Q: The only tryptophan in the target, a 2Fe-2S ferredoxin, lies in the site that this 80-residue minibinder is modelled to cover. How do the two proteins meet?

Target: MEKPKHHIFVSASFRLTGKQKGFCQGKDAAEIVQMIAEEIDNQGVSDEIMVSTTGCLNLCDQGPIVIVYPENVWYGGVTSEDAEDIVSAVLGGTVVERLVIT

Starting binder: GPPRMPLSEAELRSLLSYPSVREARDRAVAIDVIRDDRFAYVMFDFPDGSYAELLVRLEPDGSVRIVGVGENDPNFEFDQ

The two are predicted to dock like this:
């Protein structure tokens, strides 16, 4: 497989060690990854865009987190319903403004 | 100017403490880094057209932790 033009990371980590500093649930991340991967396949761009999960980002208050490289775009509060918009934005060279975190 | 290698000496030492990262560095024909204050994305291009990628968390004390990976060589894998 050739190098993809874009890599989408999805936060999949649970809260580390008990309840302090809350973090995104892994269940939500799995659904988000699945829907992003399905949309990549639906649009026929699996040779251009890769999606994978991350470990803990220590950004629990803003999760679920999705990151796009090389664009360095960070999204928070993501659900699986956002997958089409995220993939379309990558292909269109734009961002899903409602989701952007800073 | 051209992209810098924006890792401090401590961050680089911590990252290169992983044997698999040293292997990727030694094999790479190009290395690109995109970072902010808390995270760095590192892309290694290999001579055969394959690649490896890291997403690392940058700690205030200069240490790093690998939190995401990507690779397309079944004989290469980052340690985490």

A: The binder lays a sheet against the target. Its Phe39 touches that tryptophan, Trp74, while its Tyr41 and Leu55 rest on target Phe9 and Tyr69. Other binder residues reach the target's N-terminus and the loop around target Gly55. Every structure here, and every rise, fall or lack of change in binding, is computed rather than measured.

Q: What does the binder mutation Ile34→Gln do?

A: Computed binding goes down, so the starting design remains the running best. Ile34, on the first strand, lies against target Tyr69, Pro70 and Asn72. Glutamine keeps only Pro70, adding a hydrogen bond to its backbone that apparently cannot repay the lost packing.

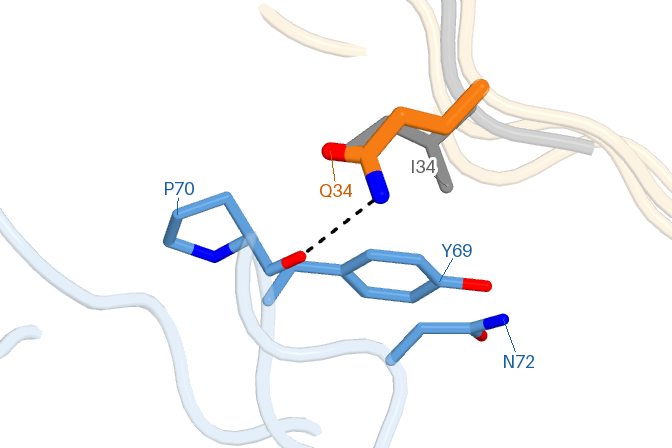
Ile34→Gln beside target Tyr69, Pro70 and Asn72, with the old side chain gray, the new one orange and target residues blue. These views use one predicted model apiece and draw its polar contacts as dashes; only those that persist from model to model count as bonds in the text.

Q: And Val56→Leu, on the third strand?

A: This design is predicted to bind more tightly and becomes the running best. Neither residue has a lasting contact with the target, so the contacts do not explain the gain.

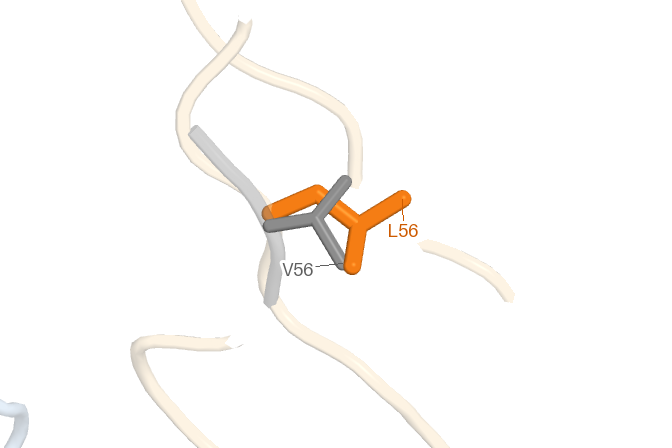
Val56→Leu, with no target residue near enough to draw.

Q: The next step pairs Leu55→Lys with Val69→Lys. What happens?

A: Computed binding drops sharply, and both are discarded. Leu55 sits on target Phe9 and Tyr69, and binder Val69 grazes target His7, Phe9 and Ser52. With the lysines, the binder cannot be placed reliably. Burying charges against aromatic rings is a plausible cause, though neither mutation is tested alone.

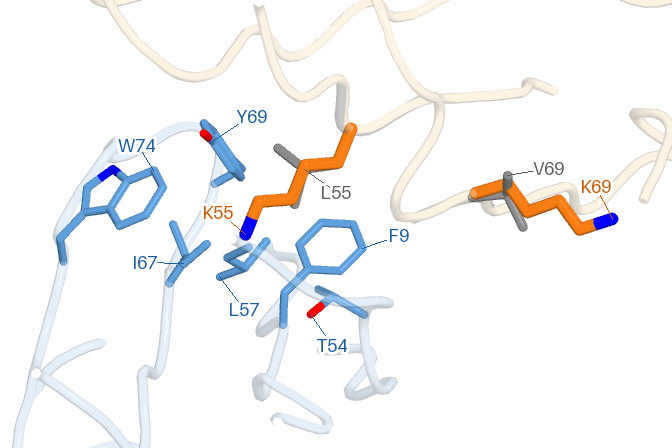
Leu55→Lys and Val69→Lys laid onto the earlier pose, near target Phe9, Tyr69 and Trp74.

Q: How about Arg35→Pro with Tyr51→Ile?

A: The pair is predicted to bind far more weakly and is dropped. Arg35 has no stable target contact, Tyr51 leans on target Lys3 and Pro4, and the variant's placement is uncertain. Proline may disrupt the first strand, or isoleucine may be a poor substitute for the ring.

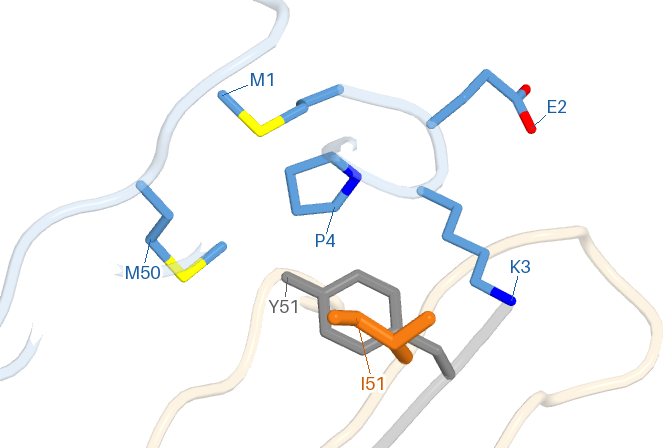
Tyr51→Ile near target Lys3, Pro4 and Met50.

Q: What comes of Val67→Ile and Asn72→Tyr?

A: Computed binding goes down a long way, so neither stays. Isoleucine preserves valine's backbone hydrogen bond to target Gly55 and its packing. In a binder loop, Tyr72 merely rests on target Met1, whose backbone the asparagine hydrogen-bonds. Binder Leu55 gains target Thr54, while binder Arg57 loses target Leu57. The lost bond may matter, but the two effects cannot be separated.

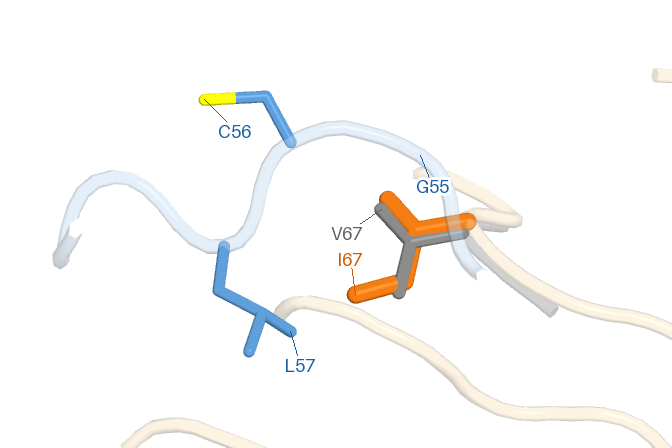
Val67→Ile beside target Gly55, Cys56 and Leu57.

Q: And Phe39→His together with Leu55→Gln?

A: Much weaker binding is predicted, and the running best stands. Phe39 covers target Leu57, Leu59 and Trp74, and Leu55 covers target Phe9 and Tyr69. The variant has no dependable docked arrangement, perhaps because polar side chains suit this greasy surface poorly.

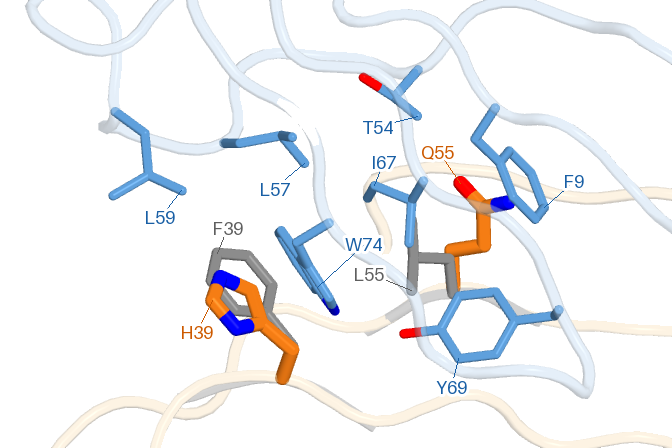
Phe39→His and Leu55→Gln laid onto the earlier pose, near target Phe9, Leu57, Leu59, Tyr69 and Trp74.

Q: What about Tyr51→Phe with Glu53→Arg?

A: Computed binding goes up, and both third-strand mutations join Leu56 in the running best. Phe51 keeps target Lys3 and Pro4 and adds Glu2 and Met50. Arg53 gives up glutamate's hydrogen bond to target His7 and sits near the like charge of target Lys3. However, binder Tyr41 now touches and hydrogen-bonds His7, and binder Val69's backbone bonds to target Ser52. These gains seem to outweigh the costs, which include binder Met43 leaving Lys3 and binder Val67 losing its packing against target Gly55. Neither mutation can take sole credit.

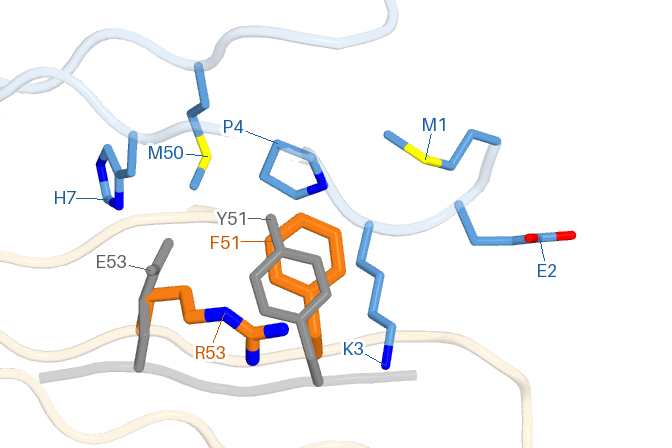
Tyr51→Phe and Glu53→Arg among target Glu2, Lys3, Pro4, His7 and Met50.

Q: From there, what do Arg53→Leu and Gly70→Leu do?

A: The design is predicted to bind far more weakly and is set aside. Leu53 removes the charge repulsion and touches target Lys3, Pro4 and His7. Leu70 presses on target His7 and Met50, which glycine only skims. Yet binder Phe51 loses Met50, and binder Val69 loses its bond to target Ser52, suggesting that the added bulk disturbs a close fit.

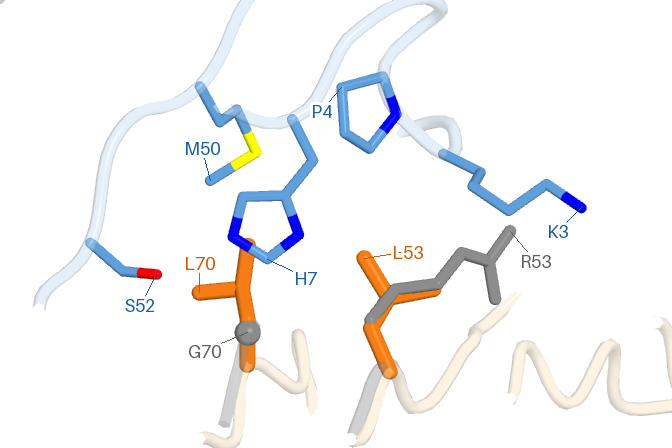
Arg53→Leu and Gly70→Leu near target Lys3, Pro4, His7, Met50 and Ser52.

Q: How does Tyr41→Leu with Val69→Ala fare?

A: Computed binding falls steeply, and neither is kept. On the second strand, Leu41 still meets target Phe9 and Tyr69, but it has no hydroxyl and loses target His7. Ala69 loses the backbone bond to target Ser52. Binder Arg53 picks up target Pro4 and His7, seemingly too little compensation.

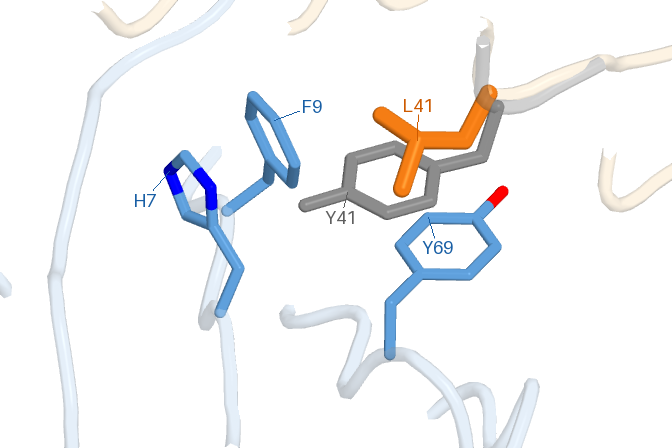
Tyr41→Leu beside target His7, Phe9 and Tyr69.

Q: What does Val67→Met do alone?

A: It is predicted to bind more weakly, so valine stays. Methionine holds the fourth strand's backbone bond to target Gly55 and lies against Gly55 and Leu57. Binder Arg57, however, loses target Cys56, Leu57 and Asn58, possibly crowded out by the longer side chain.

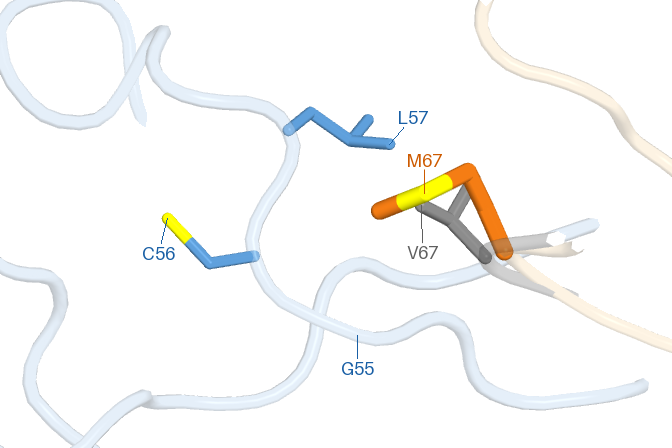
Val67→Met beside target Gly55, Cys56 and Leu57.

Q: And Asp45→Tyr with Gly49→Arg?

A: Computed binding goes down, leaving the running best unchanged. Asp45 forms a salt bridge with target Lys3, whereas tyrosine only lies against it. Arg49 hardly reaches target Met1 and Glu2, adding little to glycine's faint contact. The lost charge pair is a likely cause.

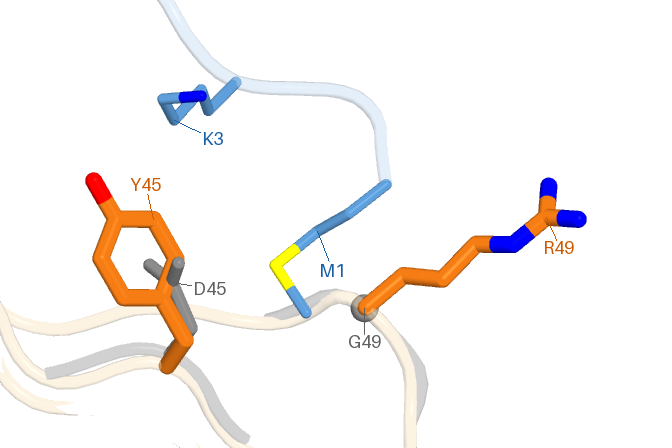
Asp45→Tyr and Gly49→Arg near target Met1 and Lys3.

Q: What happens with Val67→His?

A: The variant is predicted to bind much more weakly and is rejected. Histidine retains target Gly55 and Leu57 and hydrogen-bonds the backbone of target Cys56, while binder Arg57 loses its own bond there and its Leu57 contact. A larger, polar ring probably fits this spot less well than valine.

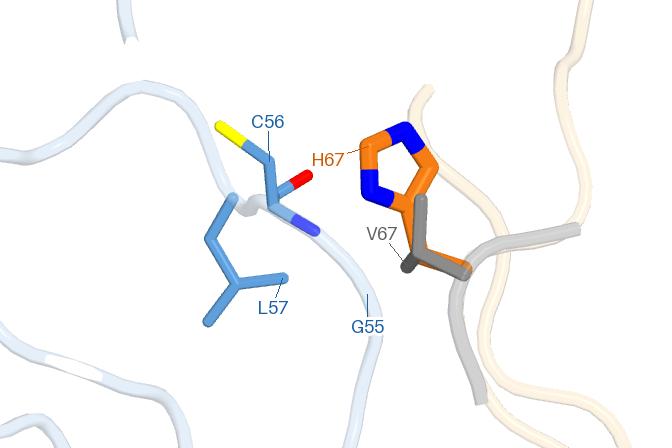
Val67→His beside target Gly55, Cys56 and Leu57.

Q: The next step is Arg57→Lys with Asp79→Pro. What is the result?

A: Computed binding holds about level, and neither is adopted. Lysine loses arginine's bond to the target Cys56 backbone and only brushes target Leu57 and Asn58. Binder position 79, in a loop, has no steady contact either way. Unless proline compensates, Arg57's contacts look dispensable, so their loss may not explain the results at binder position 67.

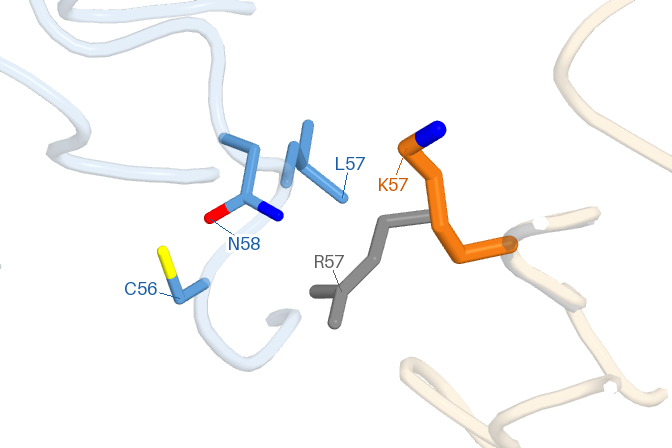
Arg57→Lys near target Cys56, Leu57 and Asn58.

Q: And Leu54→Ile?

A: Predicted binding is about the same, and leucine remains. Neither side chain at this third-strand position engages the target consistently.

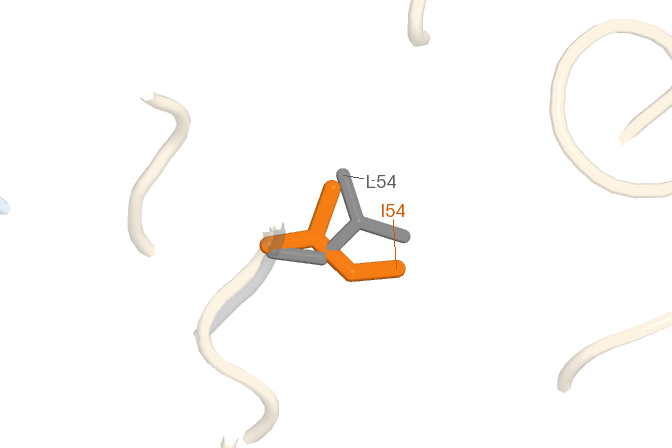
Leu54→Ile, with no target residue near enough to draw.

Q: What about Gly49→His?

A: Computed binding hardly moves, so glycine stays. It grazes target Glu2, and histidine just grazes Glu2 and Lys3, as might be expected at the rim of an interface.

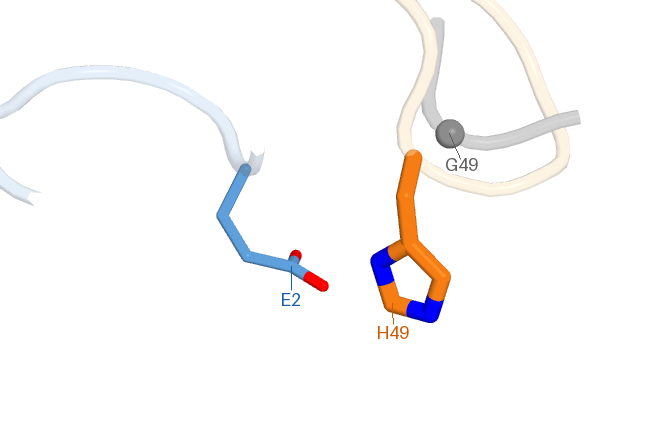
Gly49→His near target Glu2.

Q: How does Gly70→Tyr turn out?

A: It is predicted to bind more weakly and is not kept. Glycine, on the fourth strand, skims target His7, Met50 and Ser52. Tyrosine settles on Met50, but binder Val69's bond to Ser52 disappears, as in the variant carrying Leu70. A large side chain here may hold the strand away from the target.

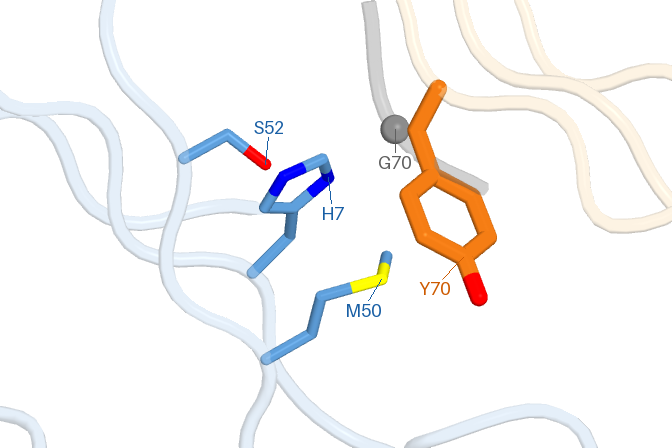
Gly70→Tyr beside target His7, Met50 and Ser52.

Q: What follows from Pro60→Arg and Glu71→Gln?

A: Computed binding goes up, and both enter the running best. Binder position 60, in a loop, has no persistent target contact before or after, and position 71 stays in marginal contact with target Met50. The contacts offer no explanation.

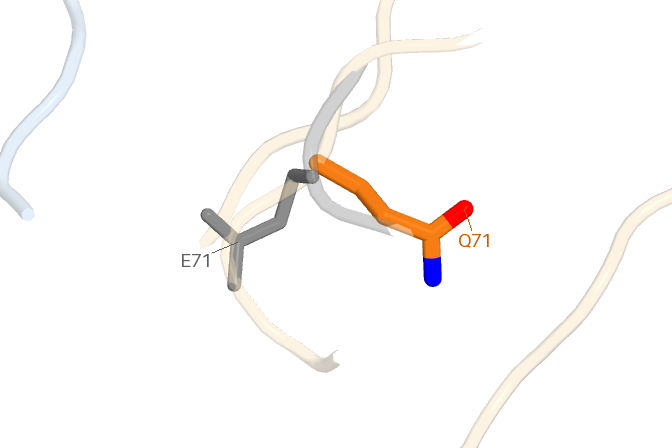
Glu71→Gln, with no target residue near enough to draw.

Q: And Arg53→Ala?

A: Weaker binding is predicted, so arginine stays. In the current running best, Arg53 lies against target Met50. Alanine scarcely reaches target His7, and although binder Met43 regains target Lys3, that apparently does not replace the long side chain's packing.

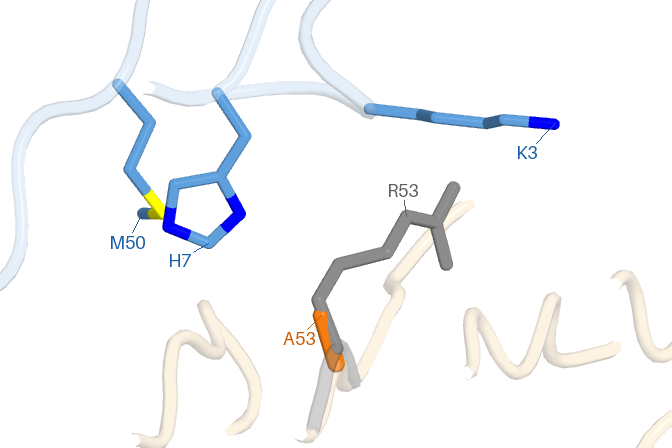
Arg53→Ala near target Lys3, His7 and Met50.

Q: What do Tyr41→Met and Val67→Ser do?

A: Computed binding goes down sharply, and both are discarded. Met41 keeps target Phe9 and Tyr69 but loses His7. Ser67 keeps the backbone bond to target Gly55 but loses Leu57. Binder Arg53 shifts from target Met50 to Pro4 and His7, and binder Val69's bond to target Ser52 breaks. Lost hydrogen bonds and lost packing may both contribute.

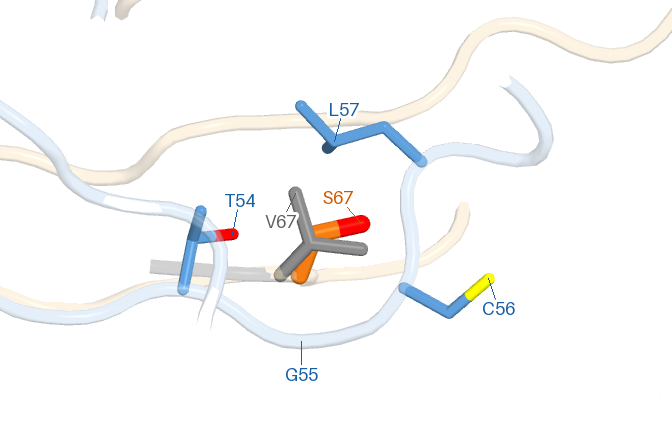
Val67→Ser beside target Thr54, Gly55, Cys56 and Leu57.

Q: Which design is best overall?

A: The one carrying Val56→Leu, Tyr51→Phe, Glu53→Arg, Pro60→Arg and Glu71→Gln. It is predicted to bind far more tightly than the start, and its interface is modelled with confidence.

Final binder: GPPRMPLSEAELRSLLSYPSVREARDRAVAIDVIRDDRFAYVMFDFPDGSFARLLLRLERDGSVRIVGVGQNDPNFEFDQ

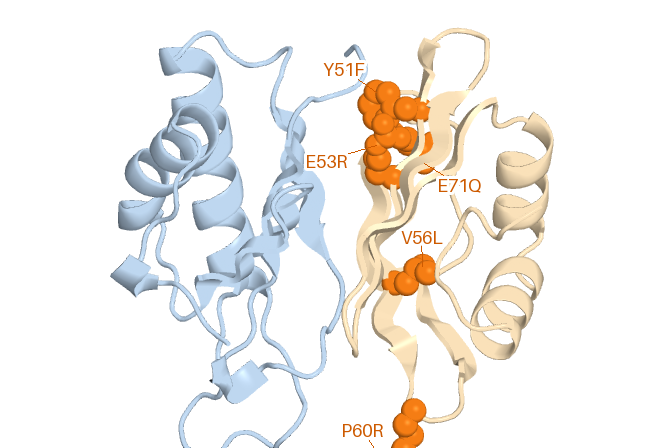
The whole final complex, with the target pale blue, the binder pale orange and side chains that differ from the start as orange spheres.

Q: So what does this target want from a binder?

A: The predictions favor hydrophobic side chains over the target's aromatic patch: binder Ile34 on Tyr69 and Pro70, binder Phe39 on Leu57, Leu59 and Trp74, and binder Leu55 on Phe9 and Tyr69. Binder Tyr41 joins that packing and also hydrogen-bonds target His7. Near the target's N-terminus, they favor binder Asp45 for its salt bridge, an aromatic ring at 51 and a long arginine at 53. Much of this rests on paired mutations, so individual roles are inferred.

Along the binder's fourth strand, they favor compact residues, Val67, Val69 and Gly70, with backbone hydrogen bonds to target Gly55 and Ser52. They disfavor polar or charged replacements over the hydrophobic patch, larger or polar residues at binder position 67, and bulk at 70, even where the new side chain adds a contact of its own.